Student: How does an antibody grip a surface that mixes charged arginines, hydrophobic strands and exposed loop backbone? That is the problem at this site on a cupin from Burkholderiales.

The target sequence is: MALKHLAPGEMAHAGPLGDALPTTRTYTLVRTDDLQVFRLVLRAGVDLAEHSVPGAMVFHCIEGEVIFRAPGCNLRMRAGDLTHVGASTPHSVHAVTDMSALVTVLGHAPVSPPAPLKENNT

The starting antibody Fv is: VH: QVQLQQPGTDLVKPGASVKLSCKASGYTSTNYQIHWVKQRPGQGLEWIGNIFFNNGSTNQNEKFKNKATLTVDKSSSTAYMHLSSLTSEDSAVYYCAIAYNEVLYWGQGTTLTVSS VL: DIVMTQSQKFMSTSVGDRVSVTCKASQNIFIGVAWYQQKPGQSPKALIYSASNRESGVPDRFTGSGSGTDFTLTISDVQSEDLTEYFCEQAFDVPSTFGGGTKLEIK

Modelled complex:
Amino acid sequence: MALKHLAPGEMAHAGPLGDALPTTRTYTLVRTDDLQVFRLVLRAGVDLAEHSVPGAMVFHCIEGEVIFRAPGCNLRMRAGDLTHVGASTPHSVHAVTDMSALVTVLGHAPVSPPAPLKENNT
Amino acid sequence: QVQLQQPGTDLVKPGASVKLSCKASGYTSTNYQIHWVKQRPGQGLEWIGNIFFNNGSTNQNEKFKNKATLTVDKSSSTAYMHLSSLTSEDSAVYYCAIAYNEVLYWGQGTTLTVSS
Amino acid sequence: DIVMTQSQKFMSTSVGDRVSVTCKASQNIFIGVAWYQQKPGQSPKALIYSASNRESGVPDRFTGSGSGTDFTLTISDVQSEDLTEYFCEQAFDVPSTFGGGTKLEIK
């Protein structure tokens, strides 16, 4: 289901959809220049074919069970499990059960390197 | 197997209002949404908005915010779209649809003719 | 609003051919595209969801592909009943939007 995007400071419930899962379409929660958050909803047995996104991505399973595949990893994820991949990393998803996940995608904003840490604590 | 029943046609005069209905059957939960879509010949499909059946909350296309009002009656499993201040540009087929498993399943549509 | 563009309004084909209908989104929608078939006088019928997943009862000759902004519906071994209109849709962002449609016609 398409929803109005959240403005800064607004709240949405992002817990399990439960009985609403079969009737909820994948939808955006947040879309800004440097951030997108959406709820992915898939029926059992459905595959998202391998694809990539230009920004770093966090995949957070909210309900159900999925298999998340990316180079060097094959993860069986359940409610509460979270993983991430870097920008432009190919990945695919298989819904083992009916599922939903929160997916966060970052824009390609430059980041400053962290300042070096001082080793000597007094 | 959800079924959506819509009246086939309605004929109204310019300036009037109309209330189009969409009766859902074959689904036992109220955790679903009814979508409304307008189709004019040569104009394609335009999403008007949706309404959550269980609590009446809505999302609407800004283009239709002053034209369409969406409501539900849970006791009759019926969604309604009220169209106001009708003009010939409102003559179209109006579909209701239910979102299920990532896609829309469409009613047969109501052909609305606004004619002076 | 996310604009869904089907650049070809009409495509000529023959029974038995392979044809591809394209759809371009103005912003990244990942795999958030659905495809519908609409025959004259009928309501739209779902074909493909989440870019590449075939709806139950849809023949194997219909396949969907793409992600991001570029999406394709491919019909292999075109049948006479396929010579009708096809629409893409995004429901990722409000408002949900549709492509302008592509009509397949006999060559």

Tutor: Each kind of surface needs its own chemical partner. Every structure and change in binding here is computed, not measured. HC and LC mark the antibody's heavy and light chains, each numbered sequentially, and unprefixed residues belong to the target. Each step starts from the baseline, the best design so far.

Student: HC Ala99 rests on Arg25, HC Tyr100 on Pro22, and LC Asn53 contacts Val46 and Asp47. Following HC alanine 99 to aspartate, HC tyrosine 100 to aspartate and LC asparagine 53 to threonine, how does binding compare with the baseline?

Tutor: It is predicted to be far worse, with no reliable pose. Two new carboxylates near HC Glu102 may be costly to bury, but no single substitution can be blamed.

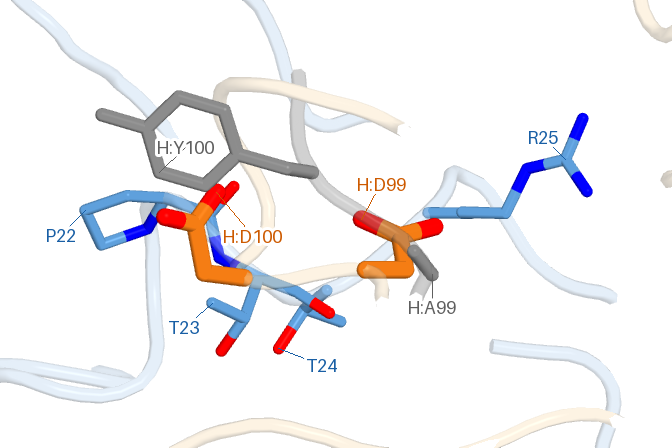
HC alanine 99 and tyrosine 100 to aspartate, overlaid on the earlier pose near Pro22 and Arg25, with old side chains gray, new ones orange and target residues blue. Only one of the repeated predictions is pictured each time, with dashes for its possible hydrogen bonds; a bond that most other predictions lack is treated as absent in the text.

Student: HC Phe52 touches Met1 and Leu3, and LC Ile31 touches Leu48. LC Asp93 meets His5, hydrogen-bonds to Thr28 and salt-bridges Arg31. Should I prioritize HC phenylalanine 52 to tyrosine, LC isoleucine 31 to threonine and LC aspartate 93 to leucine?

Tutor: No, predicted binding falls sharply. The pose shifts, the tyrosine finds no steady partner, and the threonine only grazes Leu48. Leucine keeps the aspartate's neighbours without its polar bonds, which may contribute.

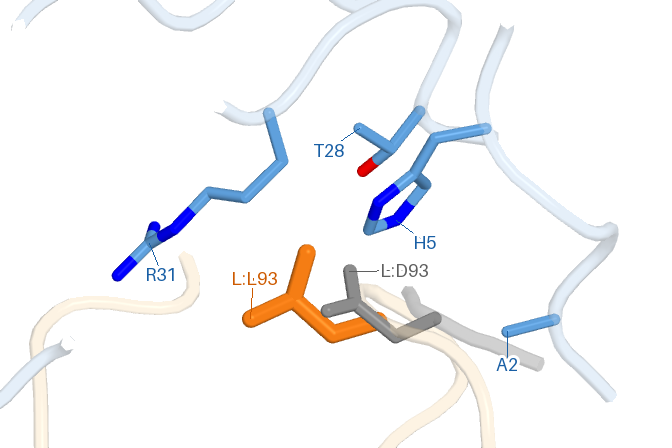
LC aspartate 93 to leucine, with His5, Thr28 and Arg31.

Student: LC Ala34 grazes Arg25, LC Ala91 rests against it, and LC Ser50 brushes Leu42 and Leu48. Assume LC alanine 34 to glycine, LC serine 50 to tyrosine and LC alanine 91 to valine. Is binding predicted to drop?

Tutor: Yes, steeply. Glycine loses Arg25 and valine keeps it. Tyrosine reaches Leu42, Val46, Leu48 and the Val41 backbone, but HC Asn101 and LC Asp93 lose hydrogen bonds. The added bulk may disturb the fit elsewhere.

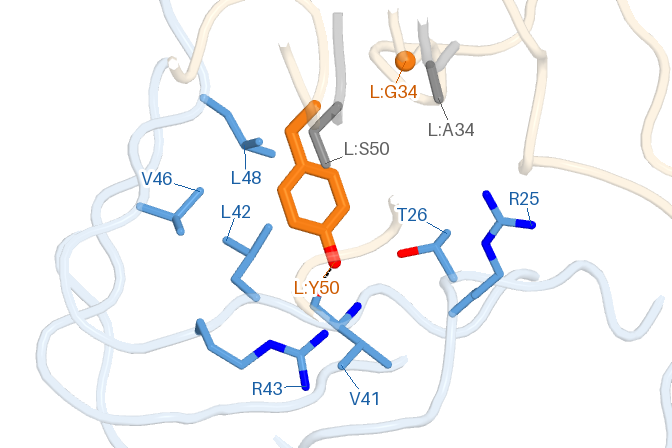
LC serine 50 to tyrosine and LC alanine 34 to glycine, with Arg25, Val41, Leu42 and Leu48.

Student: LC Tyr49, in the framework, lies against Val46. Relative to the baseline, does LC tyrosine 49 to lysine give a tighter or looser binder?

Tutor: Tighter, by prediction, so it becomes the baseline. Lysine hardly reaches Val46, but HC Glu102 trades Val41 and the Thr26 backbone for Leu42 and Arg43, bonding to the latter's backbone. Removing the ring or adding positive charge may let that glutamate settle better.

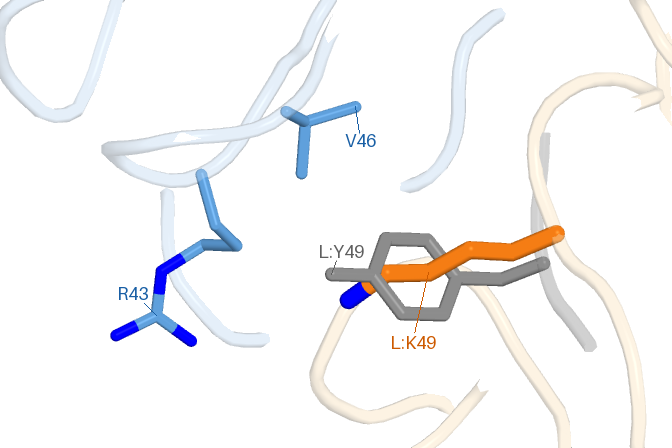
LC tyrosine 49 to lysine, with Arg43 and Val46.

Student: HC Asn101 bonds to Pro22 and Arg43, LC Glu89 salt-bridges Arg25, and LC Asp93 holds His5, Thr28 and Arg31. How does binding compare after HC asparagine 101 to tyrosine, LC glutamate 89 to alanine and LC aspartate 93 to tryptophan?

Tutor: It is predicted to be much weaker, and the pose is uncertain. Stripping several polar partners from the target's arginines is a plausible cause.

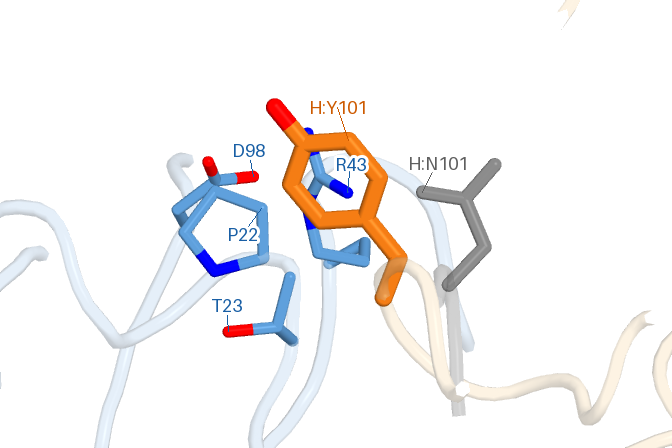
HC asparagine 101 to tyrosine, overlaid on the earlier pose near Pro22 and Arg43.

Student: HC Phe52 now rests on Met1. Should I prioritize HC phenylalanine 52 to tyrosine alone?

Tutor: There is no particular reason to; predicted binding is about unchanged, and the baseline stays. Tyrosine only skims Met1. This suggests that the earlier loss involving it owes more to its companion substitutions, though the baseline differs.

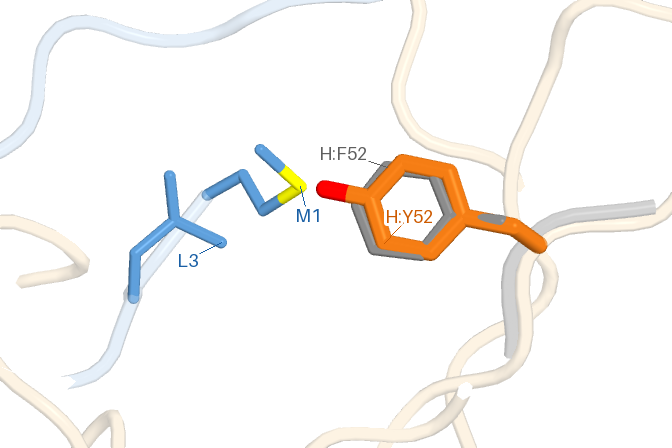
HC phenylalanine 52 to tyrosine, with Met1 and Leu3.

Student: HC Ala99 sits against Arg25. Assuming HC alanine 99 to asparagine, is binding predicted to drop?

Tutor: Yes, it is. Asparagine keeps the Arg25 contact and bonds to the Thr23 backbone, while LC Phe92 gains Tyr27. Those gains don't explain the loss; perhaps burying a larger, polar group costs more than its bond repays.

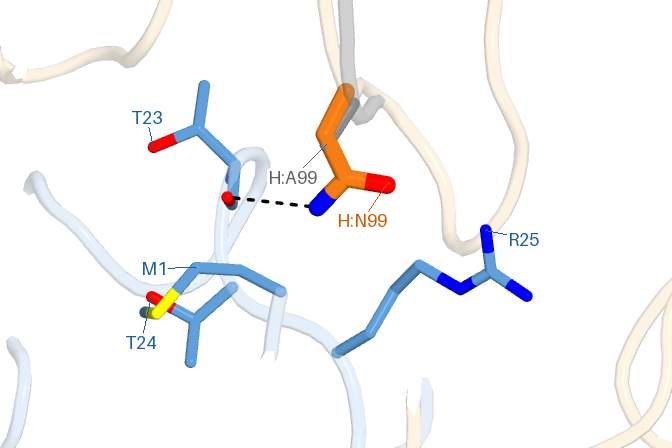
HC alanine 99 to asparagine, with Thr23 and Arg25.

Student: HC Tyr32 touches Thr23, and LC Ser50 brushes Leu42, Val46 and Leu48. LC Phe92 lies against Thr26 and Phe38, its backbone bonded to Thr28. Is binding tighter or looser with HC tyrosine 32 to asparagine, LC serine 50 to arginine and LC phenylalanine 92 to tryptophan?

Tutor: Far looser in the prediction, with no dependable pose. Lost aromatic packing or crowding by the larger side chains could be responsible.

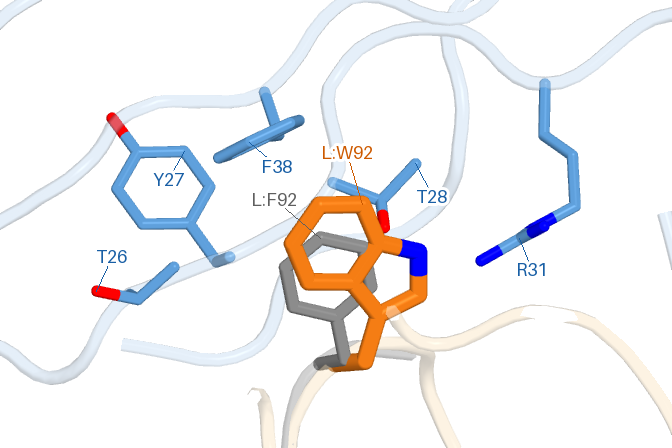
LC phenylalanine 92 to tryptophan, overlaid on the earlier pose near Thr26, Thr28 and Phe38.

Student: HC Gln33 touches Met1 and hydrogen-bonds to the Thr23 backbone. Following HC glutamine 33 to leucine, how does the binder compare?

Tutor: It is expected to bind worse. Leucine only grazes Met1 and Ala2, and its side chain cannot hydrogen-bond, which probably accounts for the loss.

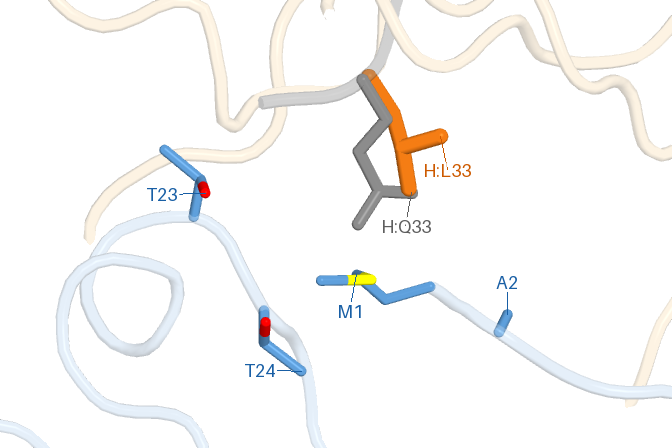
HC glutamine 33 to leucine, with Met1, Ala2 and Thr23.

Student: HC Asn31 touches Ala20, its backbone bonding to Thr23. The LC Asn28 backbone bonds to Arg31, and LC Ile31 meets Leu48 and His51. Should I prioritize HC asparagine 31 to serine, LC asparagine 28 to threonine and LC isoleucine 31 to valine?

Tutor: Yes, predicted binding rises, and all three enter the baseline. Serine keeps the old contacts, threonine has no steady partner, and valine now lies against Thr26 and Leu40. HC Phe52 regains Leu3 and LC Phe92 gains Gln36, although LC Asp93 loses its bonds to Thr28 and Arg31. Smaller side chains may allow closer seating, but the credit belongs to the set.

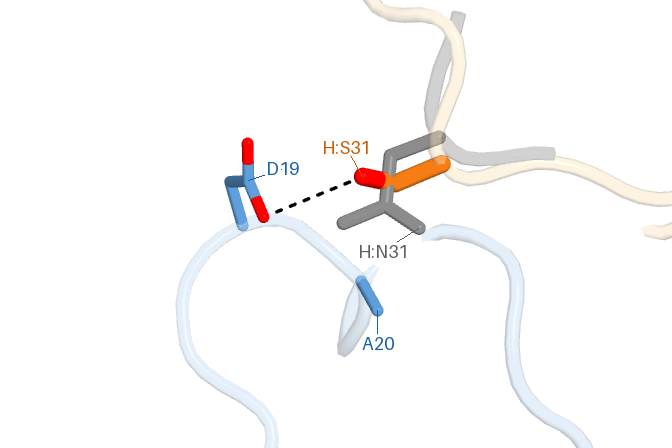
HC asparagine 31 to serine, with Asp19 and Ala20.

Student: HC Phe52 covers Met1 and Leu3, LC Asn53 contacts Val46 and Asp47, and LC Val94 meets Ala2 and Leu3. Assume HC phenylalanine 52 to tryptophan, LC asparagine 53 to glutamine and LC valine 94 to threonine. Does predicted binding drop?

Tutor: Yes, greatly. Tryptophan moves to Ala20 and threonine to Lys4, while glutamine keeps Val46 without the Asp47 bond. HC Glu102 also loses packing. Giving up the hydrophobic hold around Leu3 may be part of the cost.

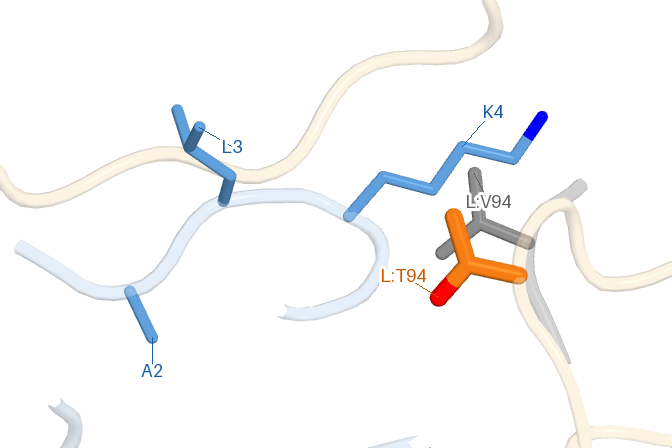
LC valine 94 to threonine, with Ala2, Leu3 and Lys4.

Student: HC Tyr32 touches Thr23, LC Glu89 pairs with Arg25, and LC Val94 meets Ala2 and Leu3. Is binding tighter or looser with HC tyrosine 32 to glutamine, LC glutamate 89 to serine and LC valine 94 to isoleucine?

Tutor: Much looser, as computed, and no trustworthy pose emerges. Losing the Arg25 salt bridge is again a suspect, though it isn't isolated.

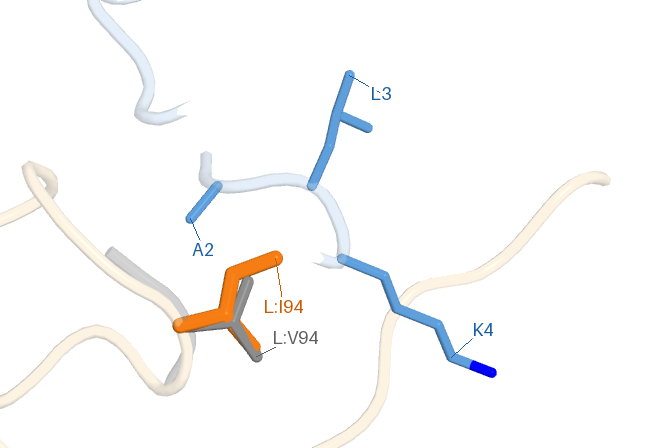
LC valine 94 to isoleucine, overlaid on the earlier pose near Ala2 and Leu3.

Student: HC Ser29 hardly reaches Asp19. How does HC serine 29 to leucine compare with the baseline?

Tutor: It is predicted to bind comparably and isn't kept. Leucine also just brushes Asp19, and HC Phe52 loses Leu3. There seems to be little here for a hydrophobic side chain to grip.

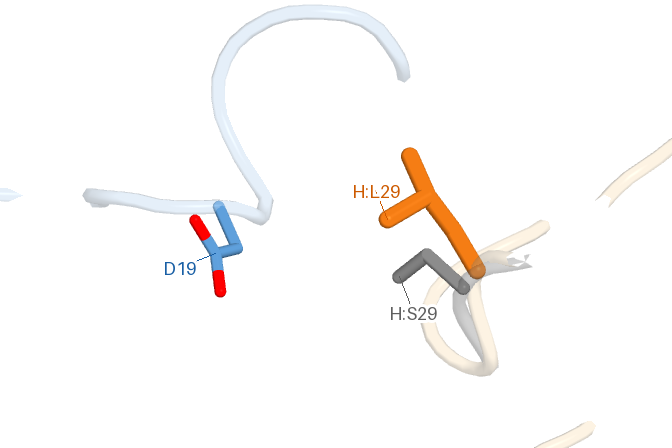
HC serine 29 to leucine, with Asp19.

Student: Given that same glancing contact with Asp19, should I prioritize HC serine 29 to asparagine?

Tutor: Not particularly; modelled binding stays about level, so serine remains. Asparagine bonds to the Asp19 backbone, while HC Gln33 loses Met1. A bond at the rim probably gains little over one to water.

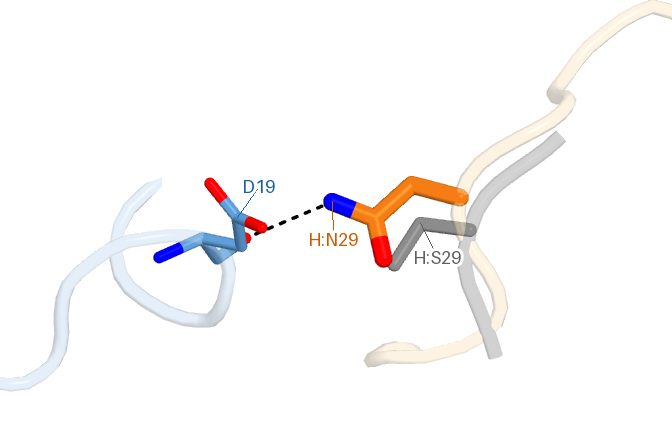
HC serine 29 to asparagine, with Asp19.

Student: HC Leu104 grazes Arg25, LC Ser50 skims Leu42, Val46 and Asp47, and LC Asp93 hydrogen-bonds to His5. Assume HC leucine 104 to asparagine, LC serine 50 to lysine and LC aspartate 93 to tyrosine. Is a drop predicted?

Tutor: Yes, a large one. The pose is too uncertain to read contacts from, but crowding at the two LC positions is a possibility.

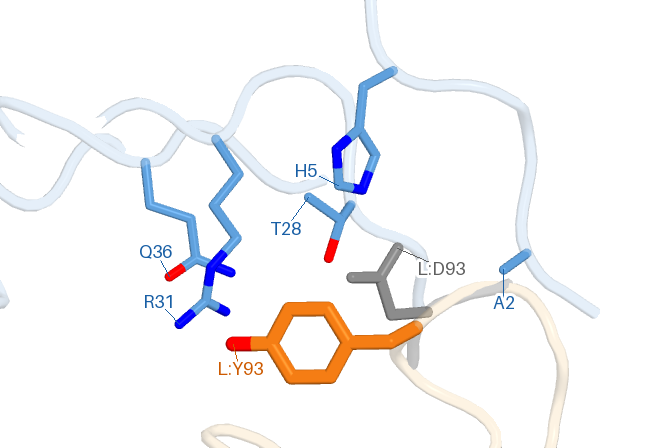
LC aspartate 93 to tyrosine, overlaid on the earlier pose near His5, Thr28 and Arg31.

Student: LC Asn53 rests on Val46 and bonds to the Asp47 backbone. Does LC asparagine 53 to phenylalanine make binding tighter or looser?

Tutor: Looser, by prediction. The ring lies against Gly45 and Val46 but cannot make that bond, and HC Gln33 loses Met1. Packing apparently doesn't replace the amide's hydrogen bond.

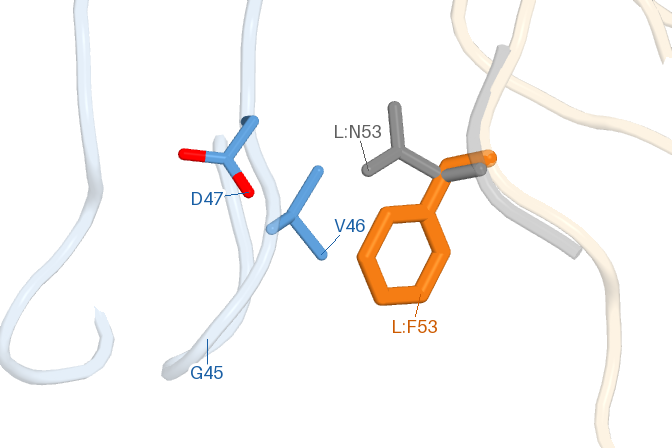
LC asparagine 53 to phenylalanine, with Gly45, Val46 and Asp47.

Student: HC Ser29 grazes Asp19, HC Ser31 contacts Ala20 and Thr23, and LC Val94 meets Ala2 and Leu3. How does binding compare following HC serine 29 to alanine, HC serine 31 to phenylalanine and LC valine 94 to isoleucine?

Tutor: It is predicted to be comparable, so the baseline stands. Alanine has no steady contact, phenylalanine adds Asp19, and isoleucine keeps only Leu3. HC Asn59 gains bonds to the target's backbone, perhaps offsetting packing lost at Thr23 and Met1.

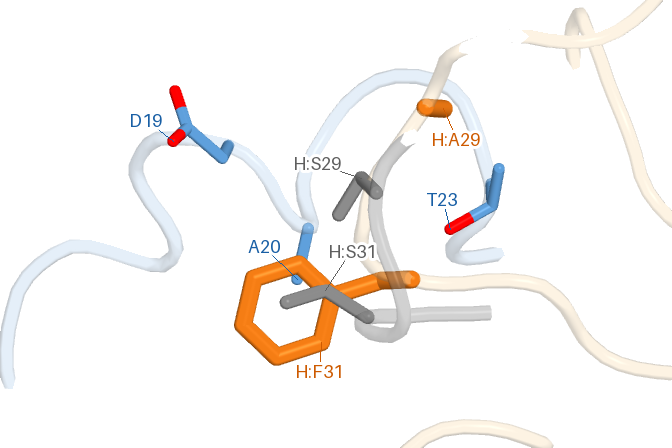
HC serine 31 to phenylalanine and HC serine 29 to alanine, with Asp19, Ala20 and Thr23.

Student: Which design is best overall?

Tutor: The one carrying LC Lys49, HC Ser31, LC Thr28 and LC Val31. It is predicted to bind far better than the start, with a confidently modelled interface.

Its sequence is: VH: QVQLQQPGTDLVKPGASVKLSCKASGYTSTSYQIHWVKQRPGQGLEWIGNIFFNNGSTNQNEKFKNKATLTVDKSSSTAYMHLSSLTSEDSAVYYCAIAYNEVLYWGQGTTLTVSS VL: DIVMTQSQKFMSTSVGDRVSVTCKASQTIFVGVAWYQQKPGQSPKALIKSASNRESGVPDRFTGSGSGTDFTLTISDVQSEDLTEYFCEQAFDVPSTFGGGTKLEIK

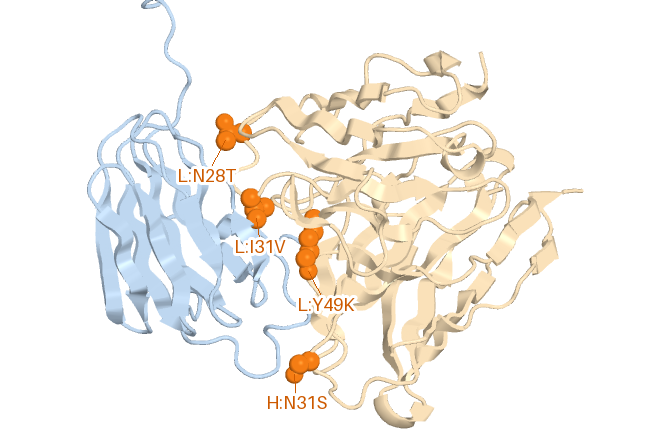
The final complex, with the target pale blue, the binder pale orange and side chains that differ from the start as orange spheres.

Student: What does this target want from a binder?

Tutor: Around Arg25, the predictions favor acidic LC Glu89 and small HC Ala99 and LC Ala91. Hydrophobic side chains cover two patches: LC Phe30, LC Val31 and LC Phe92 around Phe38 and Leu40, and HC Phe52 and LC Val94 at Leu3. Exposed target backbone takes hydrogen bonds from HC Gln33, HC Asn101, HC Glu102 and LC Asn53.

Single substitutions give the firmest guidance: prefer lysine to tyrosine at LC 49, keep HC 99 small, and avoid trading the amides at HC 33 and LC 53 for hydrophobic groups. HC 29 is tolerant. From combined substitutions only, the predictions also discourage removing LC Glu89 or putting bulky residues at LC 50 and LC 93.